Designing a nanobody against a cytokinin phosphoribohydrolase

The target was cytokinin riboside 5'-monophosphate phosphoribohydrolase from Rikenellaceae.

Target sequence: MIQKVTVYLGSAAGNSPEYADNAAELGRRLAQAGVEIIYGGASVGTMWTMASAAIEAGGKVTGVFPKNFKGKKESRDRRIEVRAQGLAEMVETPDLASRVAKMTELGQACIVLPGSWGTMHELFCWLLGRQLCEHSKPVFILNTDGYYDPLRELFATMASRGFMSETDAAIPCFCSTVGEIVEKVLNWE

Starting nanobody, numbered sequentially along the chain: QVQLQESGGGLVQPGGSLRLSCAASGSTSGILMMGWYRQVPGKERELVATITTRGRTYFADSARGRFTISRGNAKNTVYLQMNNLKPEDTAVYYCWSFYPDEDQPETWGQGTQVTVSS

Structure prediction before any mutation:
């Protein structure tokens, strides 16, 4: 039974209300079911939309935030992640690599919403760990309005051109709606 | 379509107990979880407890330890057992259900009044 999920999602809001609406819906439904949420601990973009909806619904939310994001690197895009306040727990890590490792450790499954380089970094770390049999934790990808159609195509290409097995290409579960993901999480054995 | 009917509300003294019932009818096979919210006038509804189709339960902090939630044999009925009631528990209690249906993912009952006073 899945009791804790790691959610990877963007520090931006995207160009449609649908991304934020789905993030809020996911946070709300996981909280209502008593599923604890692990996320990056930022108070921006769809990351915060999901976390705040979960908190409002009475859920437990744990943030995992790197210490080295504290305001010293204005020439980098670190300003797009602001450390959240008001979470049930915040786990601080030394750097980005240890943040990703800790998020994989704490969650029993991951859910991936639309995002950019940071979200992809987190997704591929989880997928690689599955491929190398370092864990067996499931991966659910929310394909809001086809956002991840190119990614699905890329995975199929990796398999068809001989760089990956069909079994490994099937590791991520692409879902169309928040309800579908919640159902799979709640019914996971 | 799902319809929800609450019963069991009423007036009780502090320290007393009540048992709320909620019966779901209609197209109930898609329900993933059911539960209870409560609302004090002038405030937003707040979650009290939920139960999934597999019996997984969750309780808000205000309810944990005093309330229990269960499903009936037919699975279409949910019970909220409220013990050691306090005046702060006075509210309208709403049955709620969730199913993965993008048009109407939530259904609410009409509510039942619980009043805890001496």
């Amino acid at each position: 039974m899945i009791q804790k999920v790691t959610v990877y999602l963007g520090s931006a809001a995207g160009n449609s209300p649908e991304y934020a609406d789905n993030a809020a819906e996911l946070g709300r439904r996981l909280a209502q079911a008593g599923v604890e949420i692990i996320y990056g601990g930022a108070s921006v973009g769809t990351m915060w939309t999901m976390a705040s909806a979960a908190i409002e619904a009475g859920g437990k939310v744990t943030g995992v935030f790197p210490k080295n994001f504290k305001g010293k690197k204005e020439s980098r895009d670190r300003r797009i992640e602001v450390r959240a306040q008001g979470l049930a727990e915040m786990v601080e890590t030394p750097d980005l690599a240890s943040r990703v490792a800790k998020m994989t450790e704490l969650g029993q499954a991951c859910i991936v919403l639309p995002g950019s380089w940071g979200t992809m970094h987190e997704l591929f770390c989880w997928l690689l760990g599955r491929q190398l049999c370092e864990h067996s934790k499931p991966v659910f990808i929310l394909n809001t309005d086809g956002y991840y159609d190119p990614l699905r195509e890329l995975f199929a290409t990796m398999a068809s051109r001989g760089f990956m097995s069909e079994t490994d290409a099937a590791i991520p579960c692409f879902c169309s709606t928040v309800g579908e993901i919640v159902e799979k999480v709640l019914n996971w054995e | 379509q799902v319809q929800l009917q609450e019963s069991g509300g009423g007036l009780v003294q502090p320290g007393g107990s009540l048992r709320l019932s909620c019966a779901a009818s209609g197209s109930t096979s898609g329900i993933l979880m059911m539960g209870w919210y409560r609302q004090v006038p002038g405030k937003e509804r707040e979650l009290v407890a939920t139960i999934t189709t597999r019996g997984r339960t969750y309780f808000a902090d205000s309810a944990r330890g005093r309330f229990t939630i269960s499903r009936g044999n037919a699975k279409n009925t949910v019970y909220l057992q409220m013990n050691n009631l306090k005046p702060e528990d006075t509210a309208v209690y709403y049955c709620w259900s969730f199913y993965p249906d993008e048009d109407q993912p939530e259904t609410w009952g009409q509510g039942t009044q619980v009043t805890v006073s001496s």

All structures and mutation effects described here were computed predictions, not measurements.

Step 1. The mutation W96A, in CDR3, scored far below the starting design. Trp96 had rested against Gln32 on a target helix, and with alanine there the nanobody could not be placed reliably. A methyl group covers little of the space an indole ring fills, so the change probably left a gap beside the glutamine.

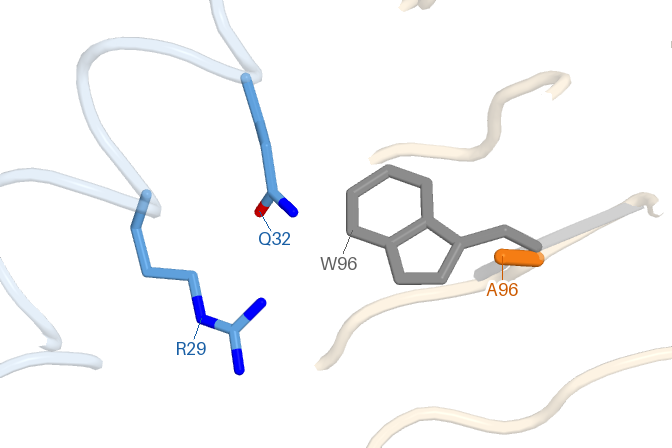
W96A overlaid on the earlier pose near target Arg29 and Gln32, with the old side chain gray, the new one orange and target residues blue. Dashes in these pictures mark polar contacts in a single prediction; the text goes by what most predictions agree on, which may be fewer bonds.

Step 2. With R54S in CDR2, the design came out far behind the start in the prediction. Arg54 had packed against target Asn187, hydrogen-bonded to its side chain and backbone, and formed a salt bridge with target Glu189. No dependable complex emerged with serine, suggesting that, with its neighbors unchanged, this short, neutral residue could not replace those interactions.

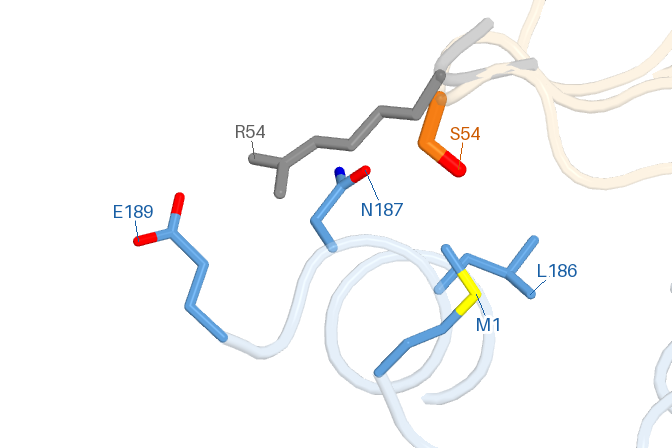
R54S on the earlier pose, with target Leu186, Asn187 and Glu189.

Step 3. Y58K in CDR2, together with F98N and E106P in CDR3, had a strongly negative predicted effect. Tyr58 had lain against target Ala33 and Gly34 and hydrogen-bonded to the backbone of target Gly58. Phe98 and Glu106 had both pressed on target Arg29, the glutamate also pairing with its charge. The variant's position was uncertain, and no one mutation could be blamed.

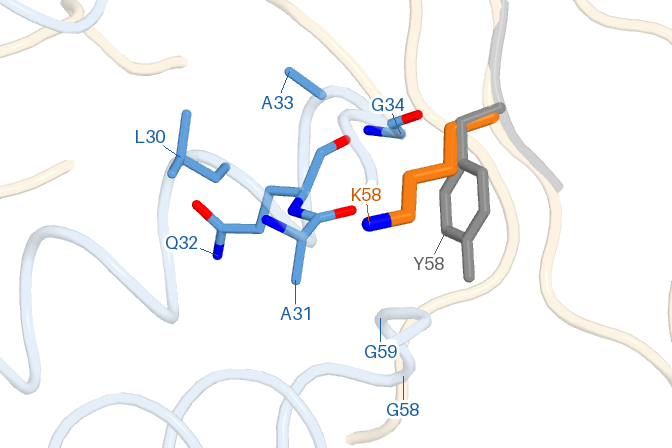
Y58K on the earlier pose, with target Ala33, Gly34 and Gly58.

Step 4. The combination R56K, Y58H and W96Y scored far below the start, which was still the running best. Arg56 in CDR2 had touched target Met1 and hydrogen-bonded to the backbone of target Ile2, while the rings of Tyr58 and Trp96 covered target Gln32 through Gly34. Each mutation preserved a charge or an aromatic ring, yet no convincing pose resulted. Conservative substitutions still alter reach and shape, which may have mattered here.

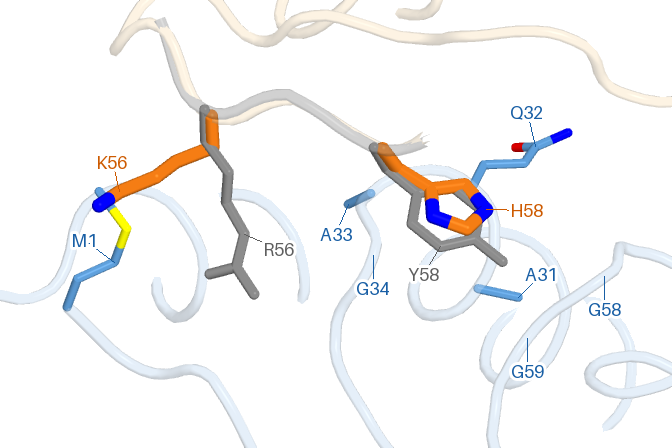
R56K and Y58H on the earlier pose, with target Met1, Ala33, Gly34 and Gly58.

Step 5. T52E, in CDR2, fell far behind the running best in the prediction. Thr52 had only grazed target Leu186, but glutamate left the binding arrangement unresolved. A longer, charged side chain was plausibly hard to accommodate beside a nonpolar leucine, since burying a carboxylate without a partner is costly.

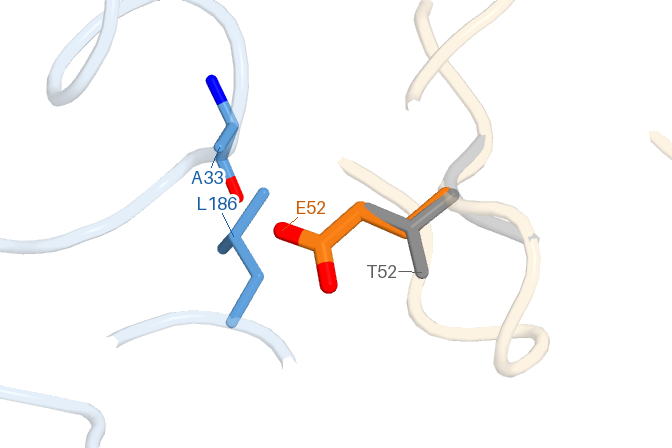
T52E on the earlier pose, with target Ala33 and Leu186.

Step 6. For F98Q, the predicted effect was large and negative. Phe98 had leaned on target Arg29, and the glutamine variant had no trustworthy placement. An aromatic ring offers arginine a broad, flat surface, which a flexible amide probably could not match.

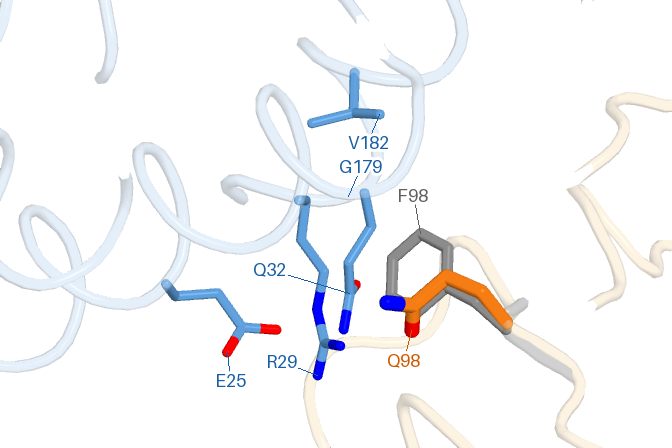
F98Q on the earlier pose, with target Glu25, Arg29 and Val182.

Step 7. M33S, in CDR1, scored far below the running best. Met33 had fitted against target Gln32 and Ala33, whereas serine gave no well-defined complex. The likely cost was the loss of a long, adaptable, nonpolar side chain over this part of the helix.

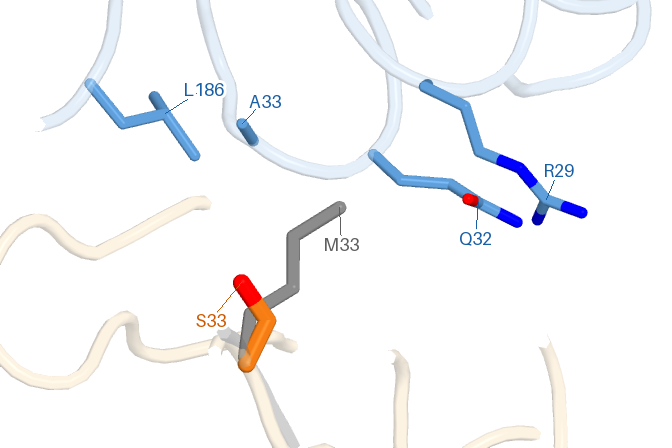
M33S on the earlier pose, with target Gln32, Ala33 and Leu186.

Step 8. Y58N, Y99H and P100R together came out behind in the prediction, so the starting design remained the running best. In CDR3, Pro100 had sat against target Gly179 and Tyr99 had made no consistent target contact. The ring of Tyr58, over target Ala33 and Gly34, was removed as well. The new pose was too uncertain to show which change mattered.

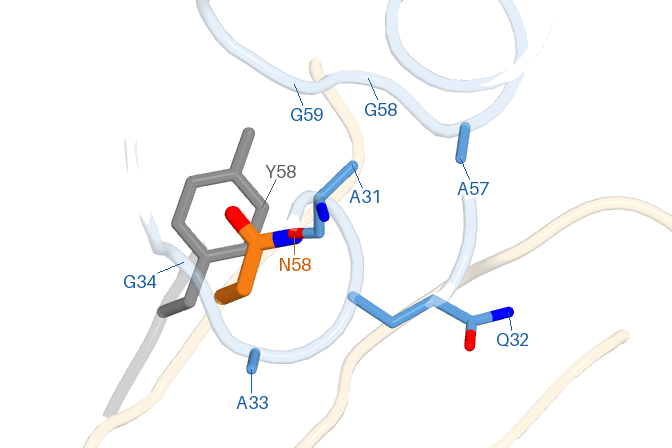
Y58N with target Gln32, Ala33, Gly34 and Gly58.

Step 9. T52V, R54S and F98Y together scored far above the starting design and became the running best. Val52 packed against target Leu186, which threonine had only brushed, and Tyr98 kept a ring on target Arg29. Ser54 gave up the arginine's hydrogen bonds and salt bridge, scarcely reaching target Leu186 and Asn187. Elsewhere, Glu106 gained a hydrogen bond to target Gln32, and Tyr58 lost its bond to the target backbone. Because R54S alone had been harmful, one or both of its companions evidently compensated. Valine's better match to leucine was a plausible contributor, but it was not tested separately.

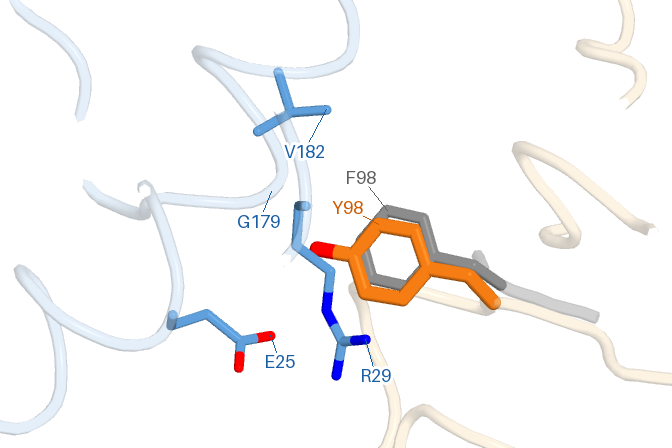
F98Y with target Glu25, Arg29, Gly179 and Val182.

Step 10. E106P had a strongly negative predicted effect on the new running best. Glu106 had provided packing and a salt bridge to target Arg29, plus the hydrogen bond to target Gln32. Proline can supply neither polar interaction and also restricts the backbone. Either property might explain why the variant found no settled position.

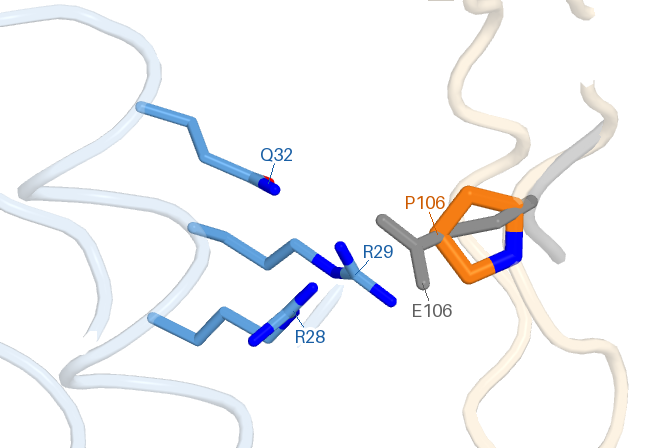
E106P on the earlier pose, with target Arg28, Arg29 and Gln32.

Step 11. The prediction put M33R, V52I and Y58S far behind the running best. Met33 had been in contact with target Arg29 and Ala33, Val52 with target Leu186, and Tyr58 with target Ala33 and Gly34. The new contacts could not be assigned reliably. Placing an arginine near target Arg29 could have caused repulsion, though crowding at binder position 52 or lost coverage at 58 was also possible.

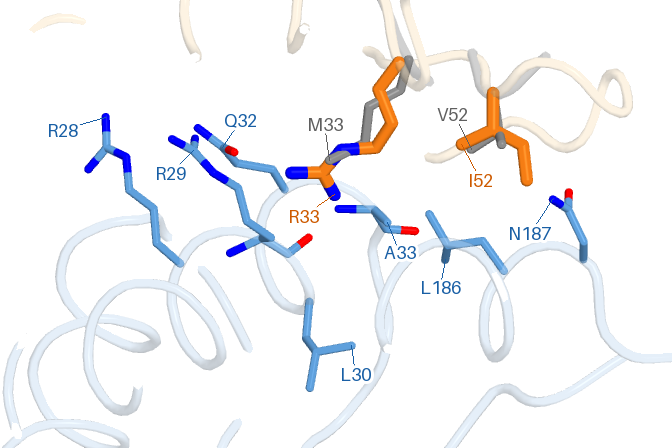
M33R and V52I on the earlier pose, with target Arg29, Ala33 and Leu186.

Step 12. A variant carrying T50D, Y58L and Y98W scored far below the running best. Thr50 in CDR2 had touched target Gln32 and hydrogen-bonded to its backbone, while the two tyrosines met target Ala33, Gly34 and Arg29. Charged aspartate cannot donate a hydrogen bond as threonine's hydroxyl can, and tryptophan needs more room than tyrosine. Without a credible pose or separate tests, these explanations remained tentative.

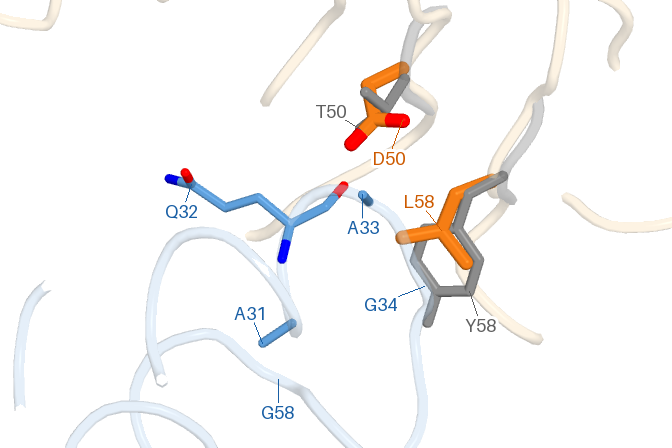
Y58L and T50D on the earlier pose, with target Gln32, Ala33 and Gly34.

Step 13. The predicted effect of Y58N, Y98D and E106W was heavily negative. Besides removing the ring over target Ala33 and Gly34, the set replaced both partners of target Arg29, the aromatic Tyr98 and the acidic Glu106. No clear docking arrangement remained. Steps 6 and 10 suggested that disturbing those partners could account for the loss, so little could be concluded about Asn58.

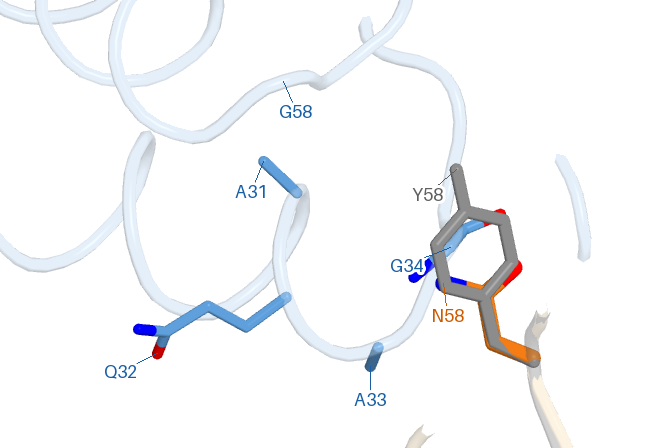
Y58N on the earlier pose, with target Ala31, Gln32, Ala33 and Gly34.

Step 14. M33I, R56S and Y58W came out far behind the running best in the prediction. Ile33 met target Gln32 and Ala33, where methionine had met Arg29 and Ala33. Ser56 still touched target Met1 but lost the arginine's contact with target Leu186 and its hydrogen bond to the Ile2 backbone. Trp58 lay on target Gly34 and Gly58, leaving Ala33, which binder Val52 now reached. Glu106 also lost its hydrogen bond to target Gln32, and binder Asp101 approached the similarly charged target Glu183. Lost bonds and repulsion may both have contributed.

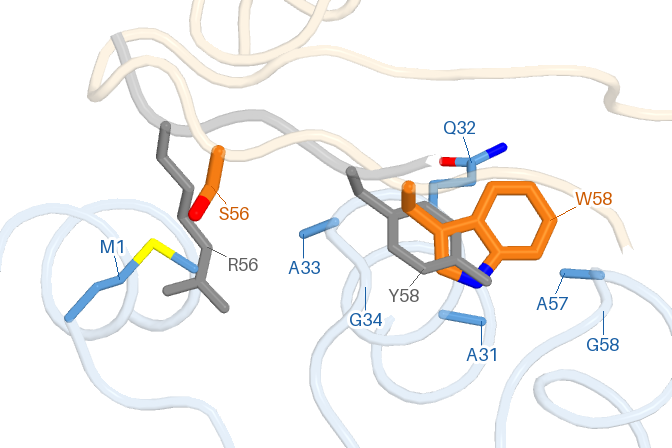
Y58W and R56S with target Met1, Ala33, Gly34 and Gly58.

Step 15. S54K, Y58N and W96Y came out ahead in the prediction, replacing the step 9 design as the running best. Lys54 rested on target Asn187 and restored the salt bridge to target Glu189 that serine lacked. Asn58 retained contact with target Ala33 and Gly34 and added hydrogen bonds to the backbone of Ala31 and Gln32, a role well suited to a small amide. Tyr96 lay against target Gln32, as tryptophan had. These new polar interactions may have outweighed the apparent costs: framework Leu47 left target Gln32, Arg56 left target Leu186, and Asp101 came close to target Glu183.

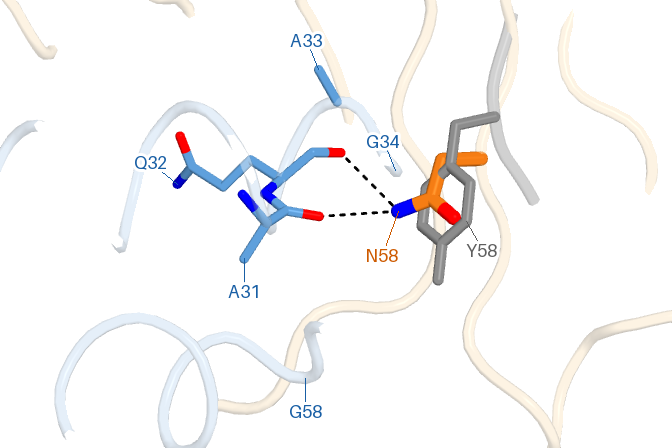
Y58N with target Ala31, Gln32, Ala33 and Gly34.

Step 16. Y96W, a return to the original residue, scored above the running best and was kept. Both rings packed against target Gln32, but with tryptophan, Asp101 in CDR3 no longer sat near target Glu183 and instead touched and hydrogen-bonded to target Thr177. Thr50 lost its packing on target Gln32 but kept the backbone hydrogen bond. The larger ring may have positioned CDR3 more favorably. This single mutation also implied that the gain in step 15 had come from S54K, Y58N or both.

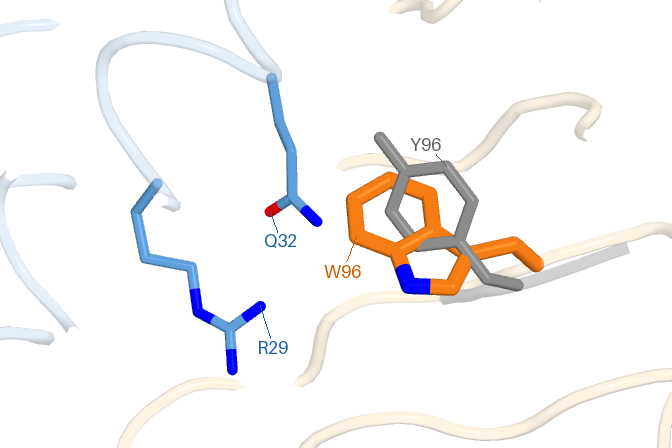
Y96W with target Arg29 and Gln32.

The step 16 design was the best overall. It differed from the start by T52V, R54K, Y58N and F98Y, scored far above it, and had a confidently predicted interface.

Final sequence: QVQLQESGGGLVQPGGSLRLSCAASGSTSGILMMGWYRQVPGKERELVATIVTKGRTNFADSARGRFTISRGNAKNTVYLQMNNLKPEDTAVYYCWSYYPDEDQPETWGQGTQVTVSS

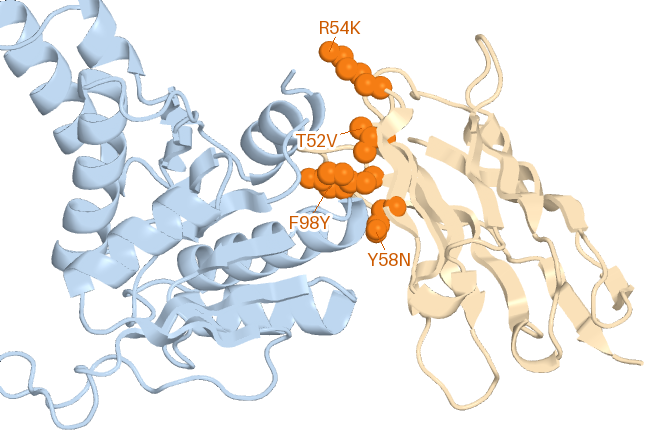
The whole final complex, with the target pale blue, the nanobody pale orange and the side chains that differ from the start as orange spheres.

Along the target helix bearing Arg29, Gln32 and Ala33, the predictions favored broad side chains supported by polar contacts. On the binder, this meant tryptophan at 96, methionine at 33, phenylalanine or tyrosine at 98, and glutamate at 106 to pair with target Arg29. Binder Tyr37, Thr50 and Asn58 supplied hydrogen bonds to target Gln32 or its backbone.

Near the target's two termini, the favored design placed nonpolar Leu32 and Val52 against target Leu186, a long, positive side chain at 54 toward target Glu189, and Arg56 against target Met1 and the Ile2 backbone. Val52, Lys54, Asn58 and Tyr98 all arrived in combinations, so their individual contributions remained uncertain.

The predictions disfavored shrinking binder position 33 or 96, putting an acid at 52, removing the ring at 98, or introducing proline at 106. Positions 54 and 58 were best judged in context, since Ser54 and Asn58 each appeared both in designs that fell behind and in designs that came out ahead.